Shaping a nanobody against a bacterial metallophosphoesterase

The starting design is a 121-residue nanobody that sits with its three CDR loops and part of its framework against a metallophosphoesterase from a Solirubrobacterales bacterium. All structures and binding effects described here are computed, and none is measured in a laboratory.

The target sequence: MEGTRKERVVLETLNHRIVGDLHLPTEGYLSRFSDFINRHELRFVALTDATVIERVPNGGAQTSEHAFITVGTDHIHFAYPDDDSGA

The starting nanobody: QVQLQESGGGLVQAGGSLRLSCAASGRTDLIHFMGWFRQAPGTEREFVAAINISDGTTYYADSVKGRFTISIDKAKNTVYLQMNSLKPEDTAVYYCAAFELSGAIISKEYWGQGTQVTVSS

Structure prediction before any mutation:
């Protein structure tokens, strides 16, 4: 495919909330965010410019920034667009 | 299959520069990202830099921003990492990586054998 597009998404795992750019084909097969969540593959997804929020034992949260990170799809409980794209 | 071959590592004094190369061969038309990771003894492998092959967008770890530049020569299927203002903390084995995507999913990852970079005080 000629190019990709980015979509800002939130991925929720057991202990983390991960906000980052998901890379999808511009058009055609598997180009929509809904295609991503419907695949149910035991693989990894790449996110760019991601913020990882980890819930820690004392009830607080630790935040880290990652220019590039991979997330195992078998750890993702919820996935949705970050509709607050102005953030 | 894709094969990655790194080159350009070596010994350099702090403040110096090195340029790493990663030549990709084989069926490279599905590669979406290429980049560099590094690992020092006793540490976890860490992200250094990546480039989106289709649009040229670059990504850098905070520890290397402003000092390292990733680029690509598409005609040669070769990615470069220009490393300036090197510090002893940059000492590591540098690995080239390439990622194929199927939709949003990483369908394959390829890794080079690594090239040593040593920065002396």
């Amino acid at each position: 495919m000629e190019g990709t597009r980015k979509e800002r998404v939130v991925l929720e795992t057991l202990n983390h909330r991960i906000v980052g750019d998901l890379h999808l084909p511009t058009e055609g097969y598997l180009s929509r965010f809904s295609d991503f969540i419907n695949r149910h593959e035991l693989r990894f997804v790449a996110l760019t410019d991601a913020t990882v929020i980890e819930r820690v034992p004392n009830g607080g949260a630790q935040t880290s920034e990652h220019a590039f990170i991979t997330v195992g799809t078998d750890h993702i409980h919820f996935a949705y667009p970050d509709d607050d794209s102005g953030a | 299959q894709v094969q990655l071959q790194e080159s350009g590592g070596g010994l350099v004094q702090a403040g110096g520069s090195l340029r790493l190369s990663c030549a990709a061969s084989g069926r490279t038309d599905l590669i979406h990202f290429m980049g560099w990771f590094r690992q020092a003894p006793g540490t976890e492998r860490e992200f250094v830099a990546a480039i989106n092959i289709s649009d040229g967008t670059t990504y850098y770890a905070d520890s290397v921003k402003g000092r390292f530049t990733i680029s690509i020569d598409k005609a040669k299927n070769t990615v470069y990492l220009q490393m300036n203002s090197l510090k002893p903390e940059d000492t590591a084995v540098y690995y080239c990586a390439a990622f194929e995507l199927s939709g949003a999913i990483i369908s394959k990852e390829y890794w080079g054998q690594g090239t040593q970079v040593t920065v002396s005080s």

Numbering runs sequentially along each chain, without an antibody scheme. The binder's Phe33, Phe37, Phe47 and Phe99 gather around target Phe68, while binder Tyr59 rests on target Thr48 and Asp49. In CDR3, Ile106 forms a backbone-to-backbone hydrogen bond with target Phe44. This design is the first baseline, and each round mutates the best design so far.

The first round concerns Leu101 in the binder's CDR3, which grazes target His23. Does Leu101Ala weaken the interaction? Yes, it weakens the predicted interaction, and Leu101 stays. The variant cannot be placed reliably on the target, so the leucine's bulk may matter more than its faint contact suggests.

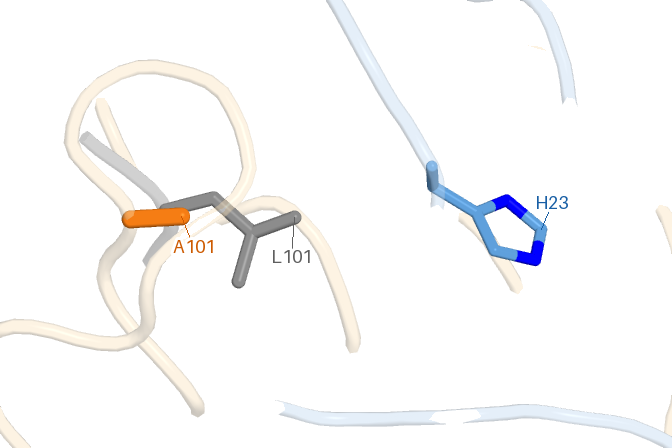
Leu101Ala beside target His23, with the old side chain gray, the new one orange and the target's residues blue. Here and below, any dashes link polar atoms that lie close in one sampled model; the text goes by what most predictions agree on, which may be fewer bonds.

In the binder's CDR2, Ala50 brushes target Phe68 and Asn52 brushes target Thr4 and His23, while Phe99 in CDR3 lies against Phe68. Do Ala50Val, Asn52Leu and Phe99Tyr give the target a stronger partner than the baseline? Yes, a stronger partner is predicted, and all three enter the baseline. Val50 now presses on Phe68 alongside Tyr99, Leu52 remains peripheral, and binder Ala104 and Ile105 gain contact with the target's Phe33. Valine plausibly fills space beside the Phe68 ring, but this round cannot apportion the credit.

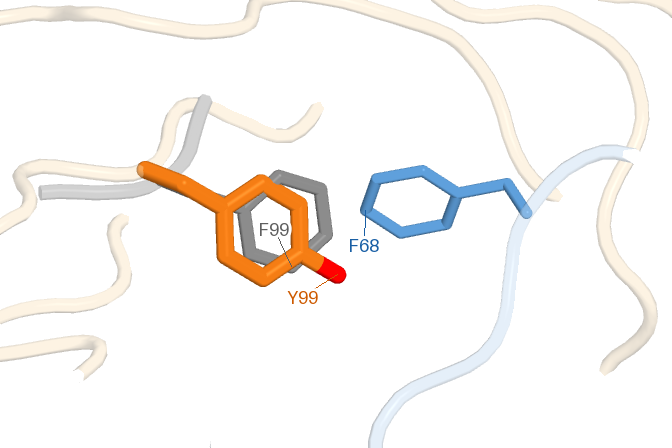
Phe99Tyr beside target Phe68.

Binder Tyr99 now leans on target Phe68. What consequence does Tyr99Arg have for binding? Predicted binding becomes far weaker, and the tyrosine is kept. No dependable pose emerges, probably because a flexible, charged side chain is a poor substitute for a ring in an aromatic cluster.

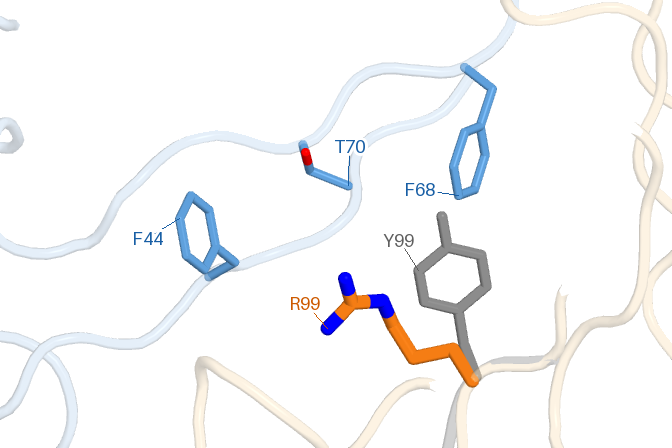
Tyr99Arg overlaid on the earlier pose, with target Phe44, Phe68 and Thr70.

The binder's His32, in CDR1, skims target Met1 and Thr4, its Tyr99 meets Phe68, and its Ser102, in CDR3, just reaches Phe36. True or false: His32Asp, Tyr99Arg and Ser102Glu would boost affinity? False; predicted affinity drops steeply, and the baseline holds. The variant has no trustworthy placement. Arg99 is damaging enough alone to explain this, so little can be concluded about the two acidic residues.

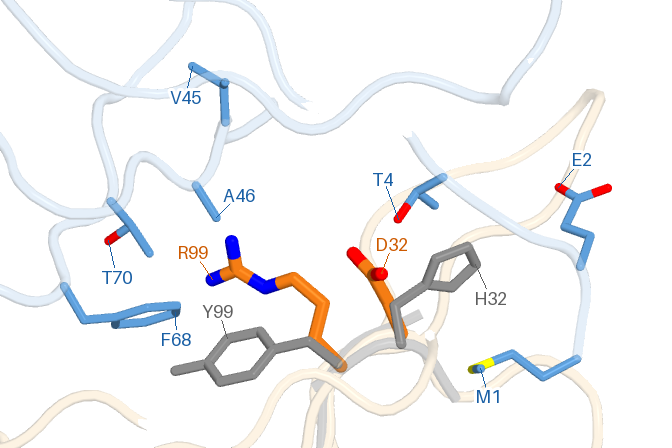
Tyr99Arg and His32Asp overlaid on the earlier pose, with target residues including Met1, Thr4 and Phe68.

Binder Ile31 in CDR1 makes glancing contact with target Met1. Is complex formation favoured or disfavoured by Ile31Pro? It is favoured in the prediction, and Pro31 joins the baseline. Proline touches Met1 just as lightly, so contacts do not explain the gain. Its ring restricts the backbone and may steady this version of the loop.

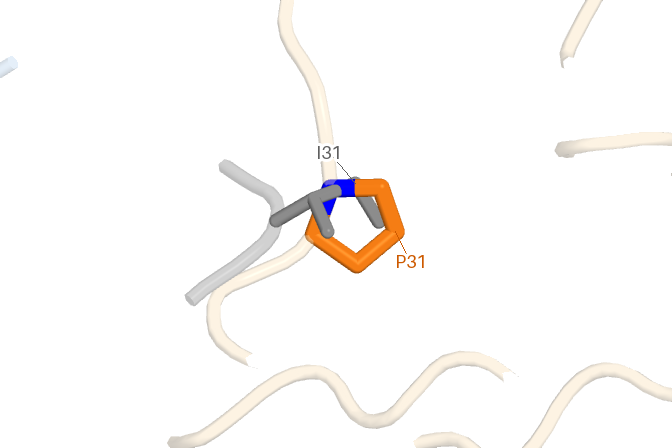
Ile31Pro, with no target residue near enough to be drawn.

Binder Leu30 and Pro31 both graze target Met1, while Ile53 in CDR2 has no lasting target contact. Do Leu30Gln, Pro31Ile and Ile53Val weaken the interaction? Yes, the modelled interaction weakens, and the set is dropped. None of the new residues holds on to the target, although binder His32 settles against target Thr4. Giving up the proline with little in return may account for the decline.

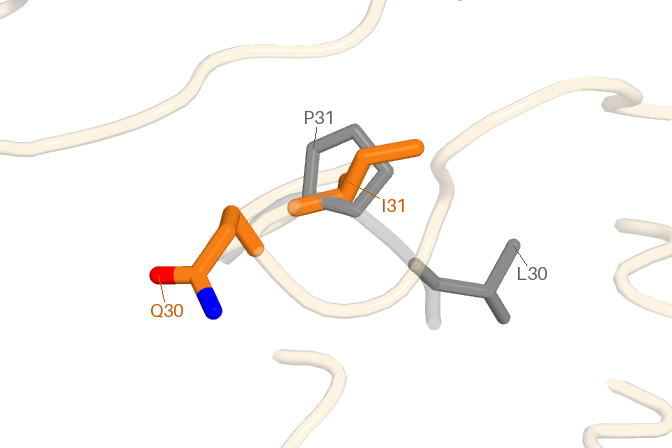
Leu30Gln and Pro31Ile, with the old binder overlaid on the new pose and no target residue close enough to draw.

In CDR3, Ser102 now brushes target Arg39, and Gly103 skims target His23, Leu24 and Pro25. Binder Ile106, besides its backbone bond, nestles against target Phe44, Val45, Ala46 and Thr70. Do Ser102Gly, Gly103Ser and Ile106Leu give the target a stronger partner? No, a weaker one is predicted, so the baseline stands. The binder shifts, with Ser103 against target Pro25 and Leu106 against target Glu41, its bond to Phe44 gone. Either leucine's different branching or the relocated glycine could be reshaping the loop.

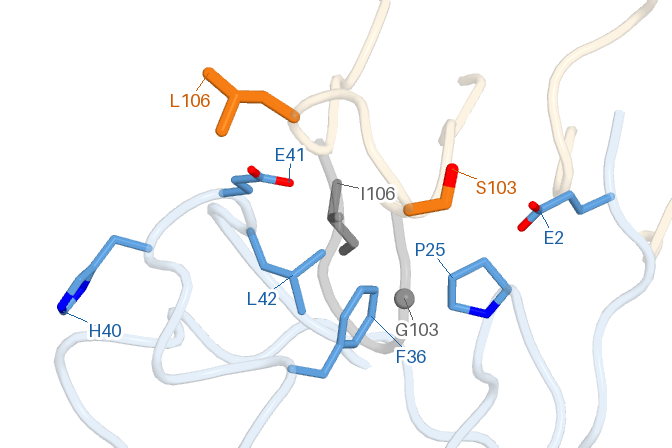
Ile106Leu and Gly103Ser near target Pro25, Phe36 and Glu41, with the old binder overlaid on the new pose.

Binder Pro31 and His32 lightly touch target Met1 and Thr4 respectively, and Ala104 in CDR3 rests on target Leu22 and Phe36. What do Pro31Thr, His32Asp and Ala104Pro do to binding? Computed binding becomes weaker, and none is kept. Thr31 loses Met1, Asp32 still grazes Thr4, and Pro104 sits on target Leu22, Leu24 and Phe33. Losing Pro31 or the Phe36 contact could contribute, but the effects cannot be separated.

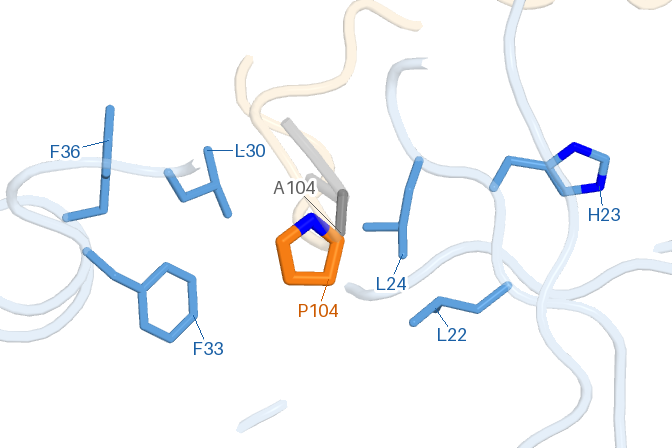
Ala104Pro among target residues including Leu22, Leu24, Phe33 and Phe36.

Binder Ser102 only just reaches target Arg39. True or false: Ser102His would boost affinity? False; predicted affinity stays about level, and serine remains. Histidine finds no steady partner on the target, which suggests that this side chain contributes little to the interface.

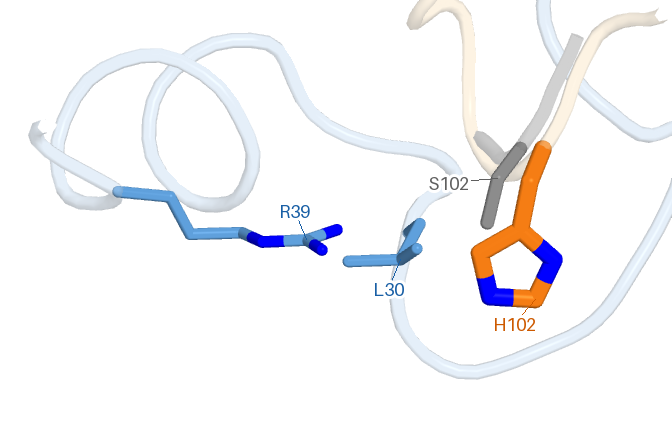
Ser102His with target Leu30 and Arg39.

Tyr59 in the binder's CDR2 covers target Thr48, Asp49 and Ala67, while binder Tyr99 meets Phe68 and Ser102 grazes Arg39. Is complex formation favoured or disfavoured by Tyr59Phe, Tyr99Arg and Ser102Asn? It is strongly disfavoured in the prediction, and the baseline is unchanged. No reliable pose is found. Arg99 is again the likely cause, masking whatever the loss of the Tyr59 hydroxyl does.

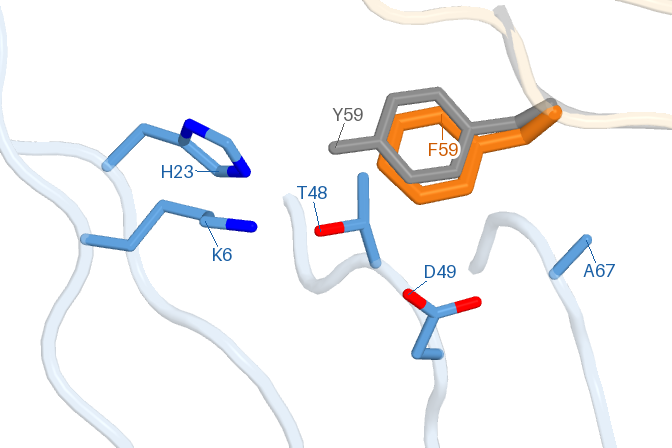
Tyr59Phe overlaid on the earlier pose, with target residues including Thr48, Asp49 and Ala67.

Binder Tyr99 still lies against target Phe68. Does Tyr99Phe, which removes only its hydroxyl, weaken the interaction? Yes, the predicted interaction weakens, so tyrosine stays. Phenylalanine contacts Phe68 too, leaving the difference unexplained by contacts. This single reversal does indicate that the hydroxyl helps in the present baseline.

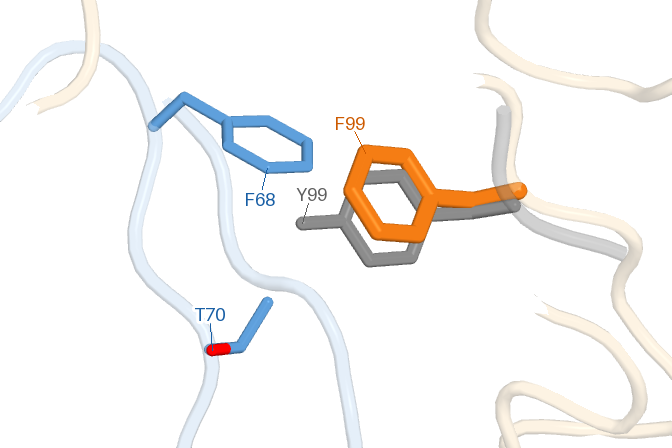
Tyr99Phe with target Phe68 and Thr70.

The binder's Phe33, in CDR1, spans target His23, Thr48 and Phe68. Does Phe33Gln give the target a stronger partner? No, a far weaker one is predicted, and Phe33 is retained. The variant has no convincing pose. A polar amide probably cannot replace the broad, nonpolar face that bridges these target residues.

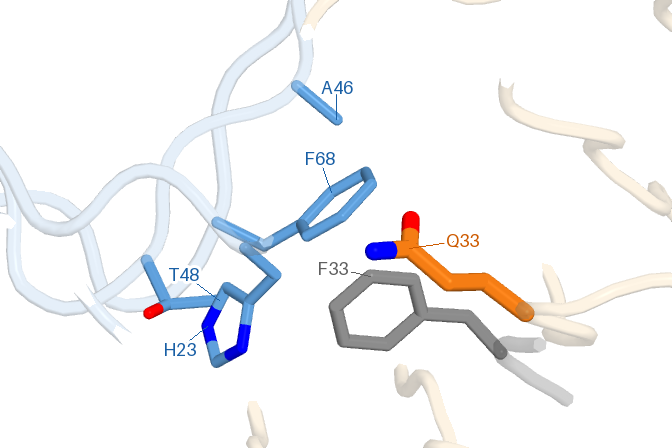
Phe33Gln with target His23, Ala46, Thr48 and Phe68.

Binder Leu101 continues to skim target His23. What consequence does Leu101Asn have for binding? Modelled binding becomes much weaker, and leucine stays. Asn101 hydrogen-bonds to the His23 backbone, but the binder moves and its Ile106 loses both its backbone bond and its packing with target Phe44. A new hydrogen bond can thus come at a net cost. Taken with the alanine result, this suggests that a large nonpolar residue here helps position CDR3.

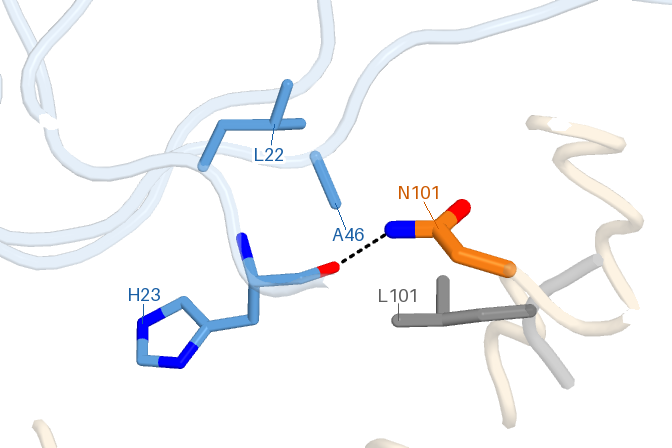
Leu101Asn with target Leu22, His23 and Ala46.

The binder's Val50 presses on target Phe68, its Tyr59 covers Thr48, Asp49 and Ala67, and its Ile106 holds the Phe44 strand. True or false: Val50Gly, Tyr59Trp and Ile106Val would boost affinity? False; expected affinity falls sharply, and the baseline stands. The binder cannot be placed with confidence. Shrinking two packing residues while enlarging a third may spoil the fit, though no single mutation can be blamed.

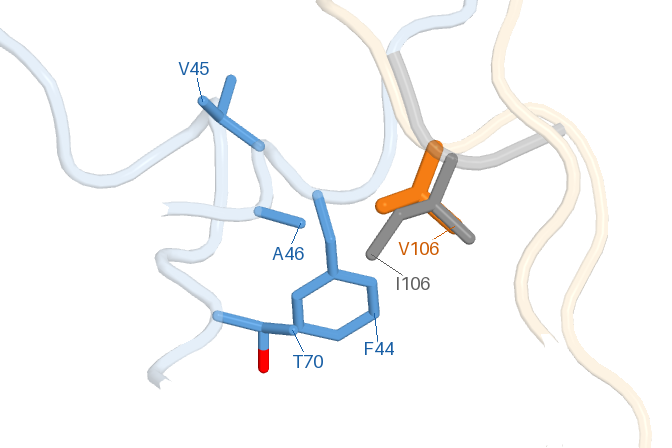
Ile106Val with target Phe44, Val45, Ala46 and Thr70.

Ser54 in CDR2 hydrogen-bonds to target Thr4, while binder Phe33 and Tyr59 share the surface around target Thr48. Is complex formation favoured or disfavoured by Phe33Tyr, Ser54Arg and Tyr59Arg? It is predicted to be heavily disfavoured, and all three are discarded. With no credible pose to inspect, one possibility is that this surface tolerates added polarity and charge poorly.

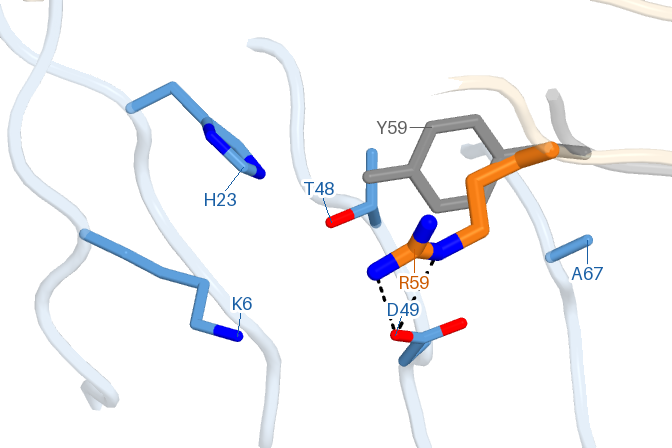
Tyr59Arg with target residues including Thr48, Asp49 and Ala67.

Binder Ser54 therefore keeps its bond to target Thr4. Does Ser54Arg alone weaken the interaction? Yes, it weakens the computed interaction, and serine is kept. Arginine instead lies against target Glu2 and bonds to its backbone, apparently a poor trade for the short link to Thr4. The loss is smaller than in the previous round, implying that the mutations at 33 or 59 add harm there.

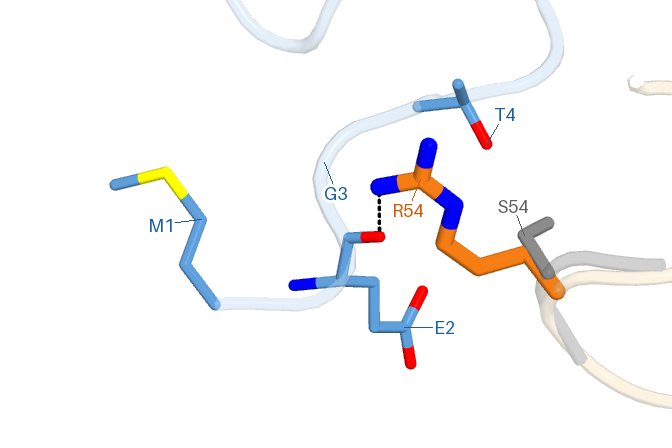
Ser54Arg with target Met1, Glu2, Gly3 and Thr4.

In CDR1, Leu30 and Pro31 brush target Met1, and His32 brushes target Thr4. Do Leu30Gln, Pro31Ile and His32Ile give the target a stronger partner than the baseline? Yes, a stronger partner is predicted, and all three are adopted. Gln30 remains marginal, but Ile31 forms a backbone-to-backbone hydrogen bond with Met1, and Ile32 tucks against target Met1 and His23. Binder Leu101 gains packing with target Met1 and Pro25, although CDR3 gives up contacts with target Leu22, Val45 and Thr70. The first two mutations fared worse when paired with Ile53Val, so the nonpolar Ile32 may make the difference, though it is never tested alone.

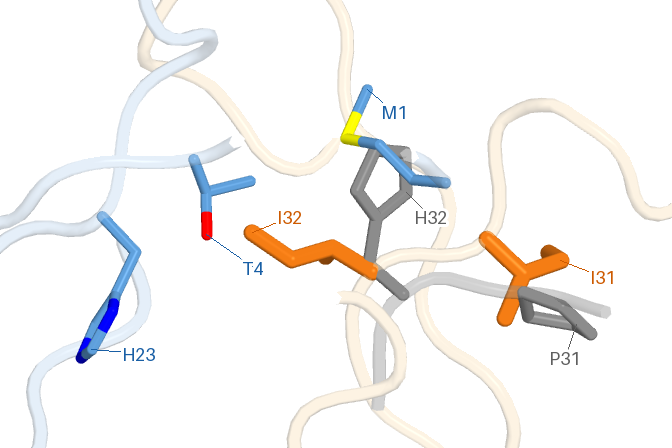
His32Ile and Pro31Ile with target Met1, Thr4 and His23.

This baseline is the best design overall: QVQLQESGGGLVQAGGSLRLSCAASGRTDQIIFMGWFRQAPGTEREFVAVILISDGTTYYADSVKGRFTISIDKAKNTVYLQMNSLKPEDTAVYYCAAYELSGAIISKEYWGQGTQVTVSS

It differs from the start by Leu30Gln, His32Ile, Ala50Val, Asn52Leu and Phe99Tyr. It is predicted to be a far better binder, with moderate confidence in the modelled interface.

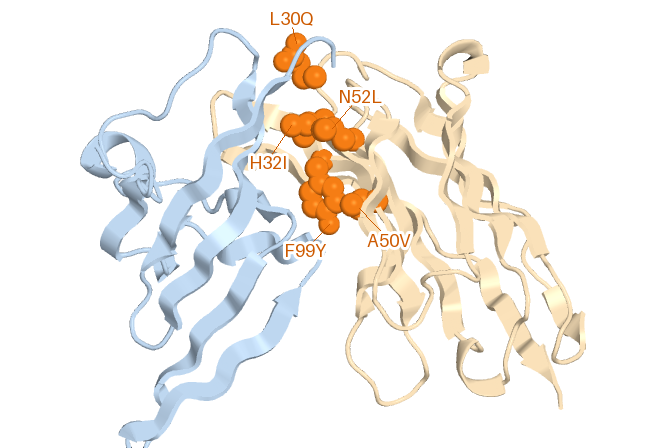
The whole final complex, with the target pale blue, the binder pale orange and the side chains that differ from the start as orange spheres.

Against this target, the predictions favour an aromatic, largely nonpolar enclosure for target Phe68, built from binder Phe33, Phe37, Phe47, Val50 and Tyr99, with tyrosine preferred to phenylalanine at 99. Beside it, binder Tyr59 covers target Thr48 and Asp49. In CDR3, they favour a bulky, nonpolar Leu101, with Ala104 and Ile105 against target Phe36 and Ile106 bonded through its backbone to target Phe44. At the target's N-terminus, they favour a small, polar binder Ser54 for Thr4, and the combination of binder Ile31 and Ile32 for Met1.

The predictions argue against arginine at binder positions 99 and 54, glutamine at 33, and a small or polar residue at 101. Replacements of Tyr59 and Ile106 appear only in combinations that fare worse, so the case for keeping those two is less direct.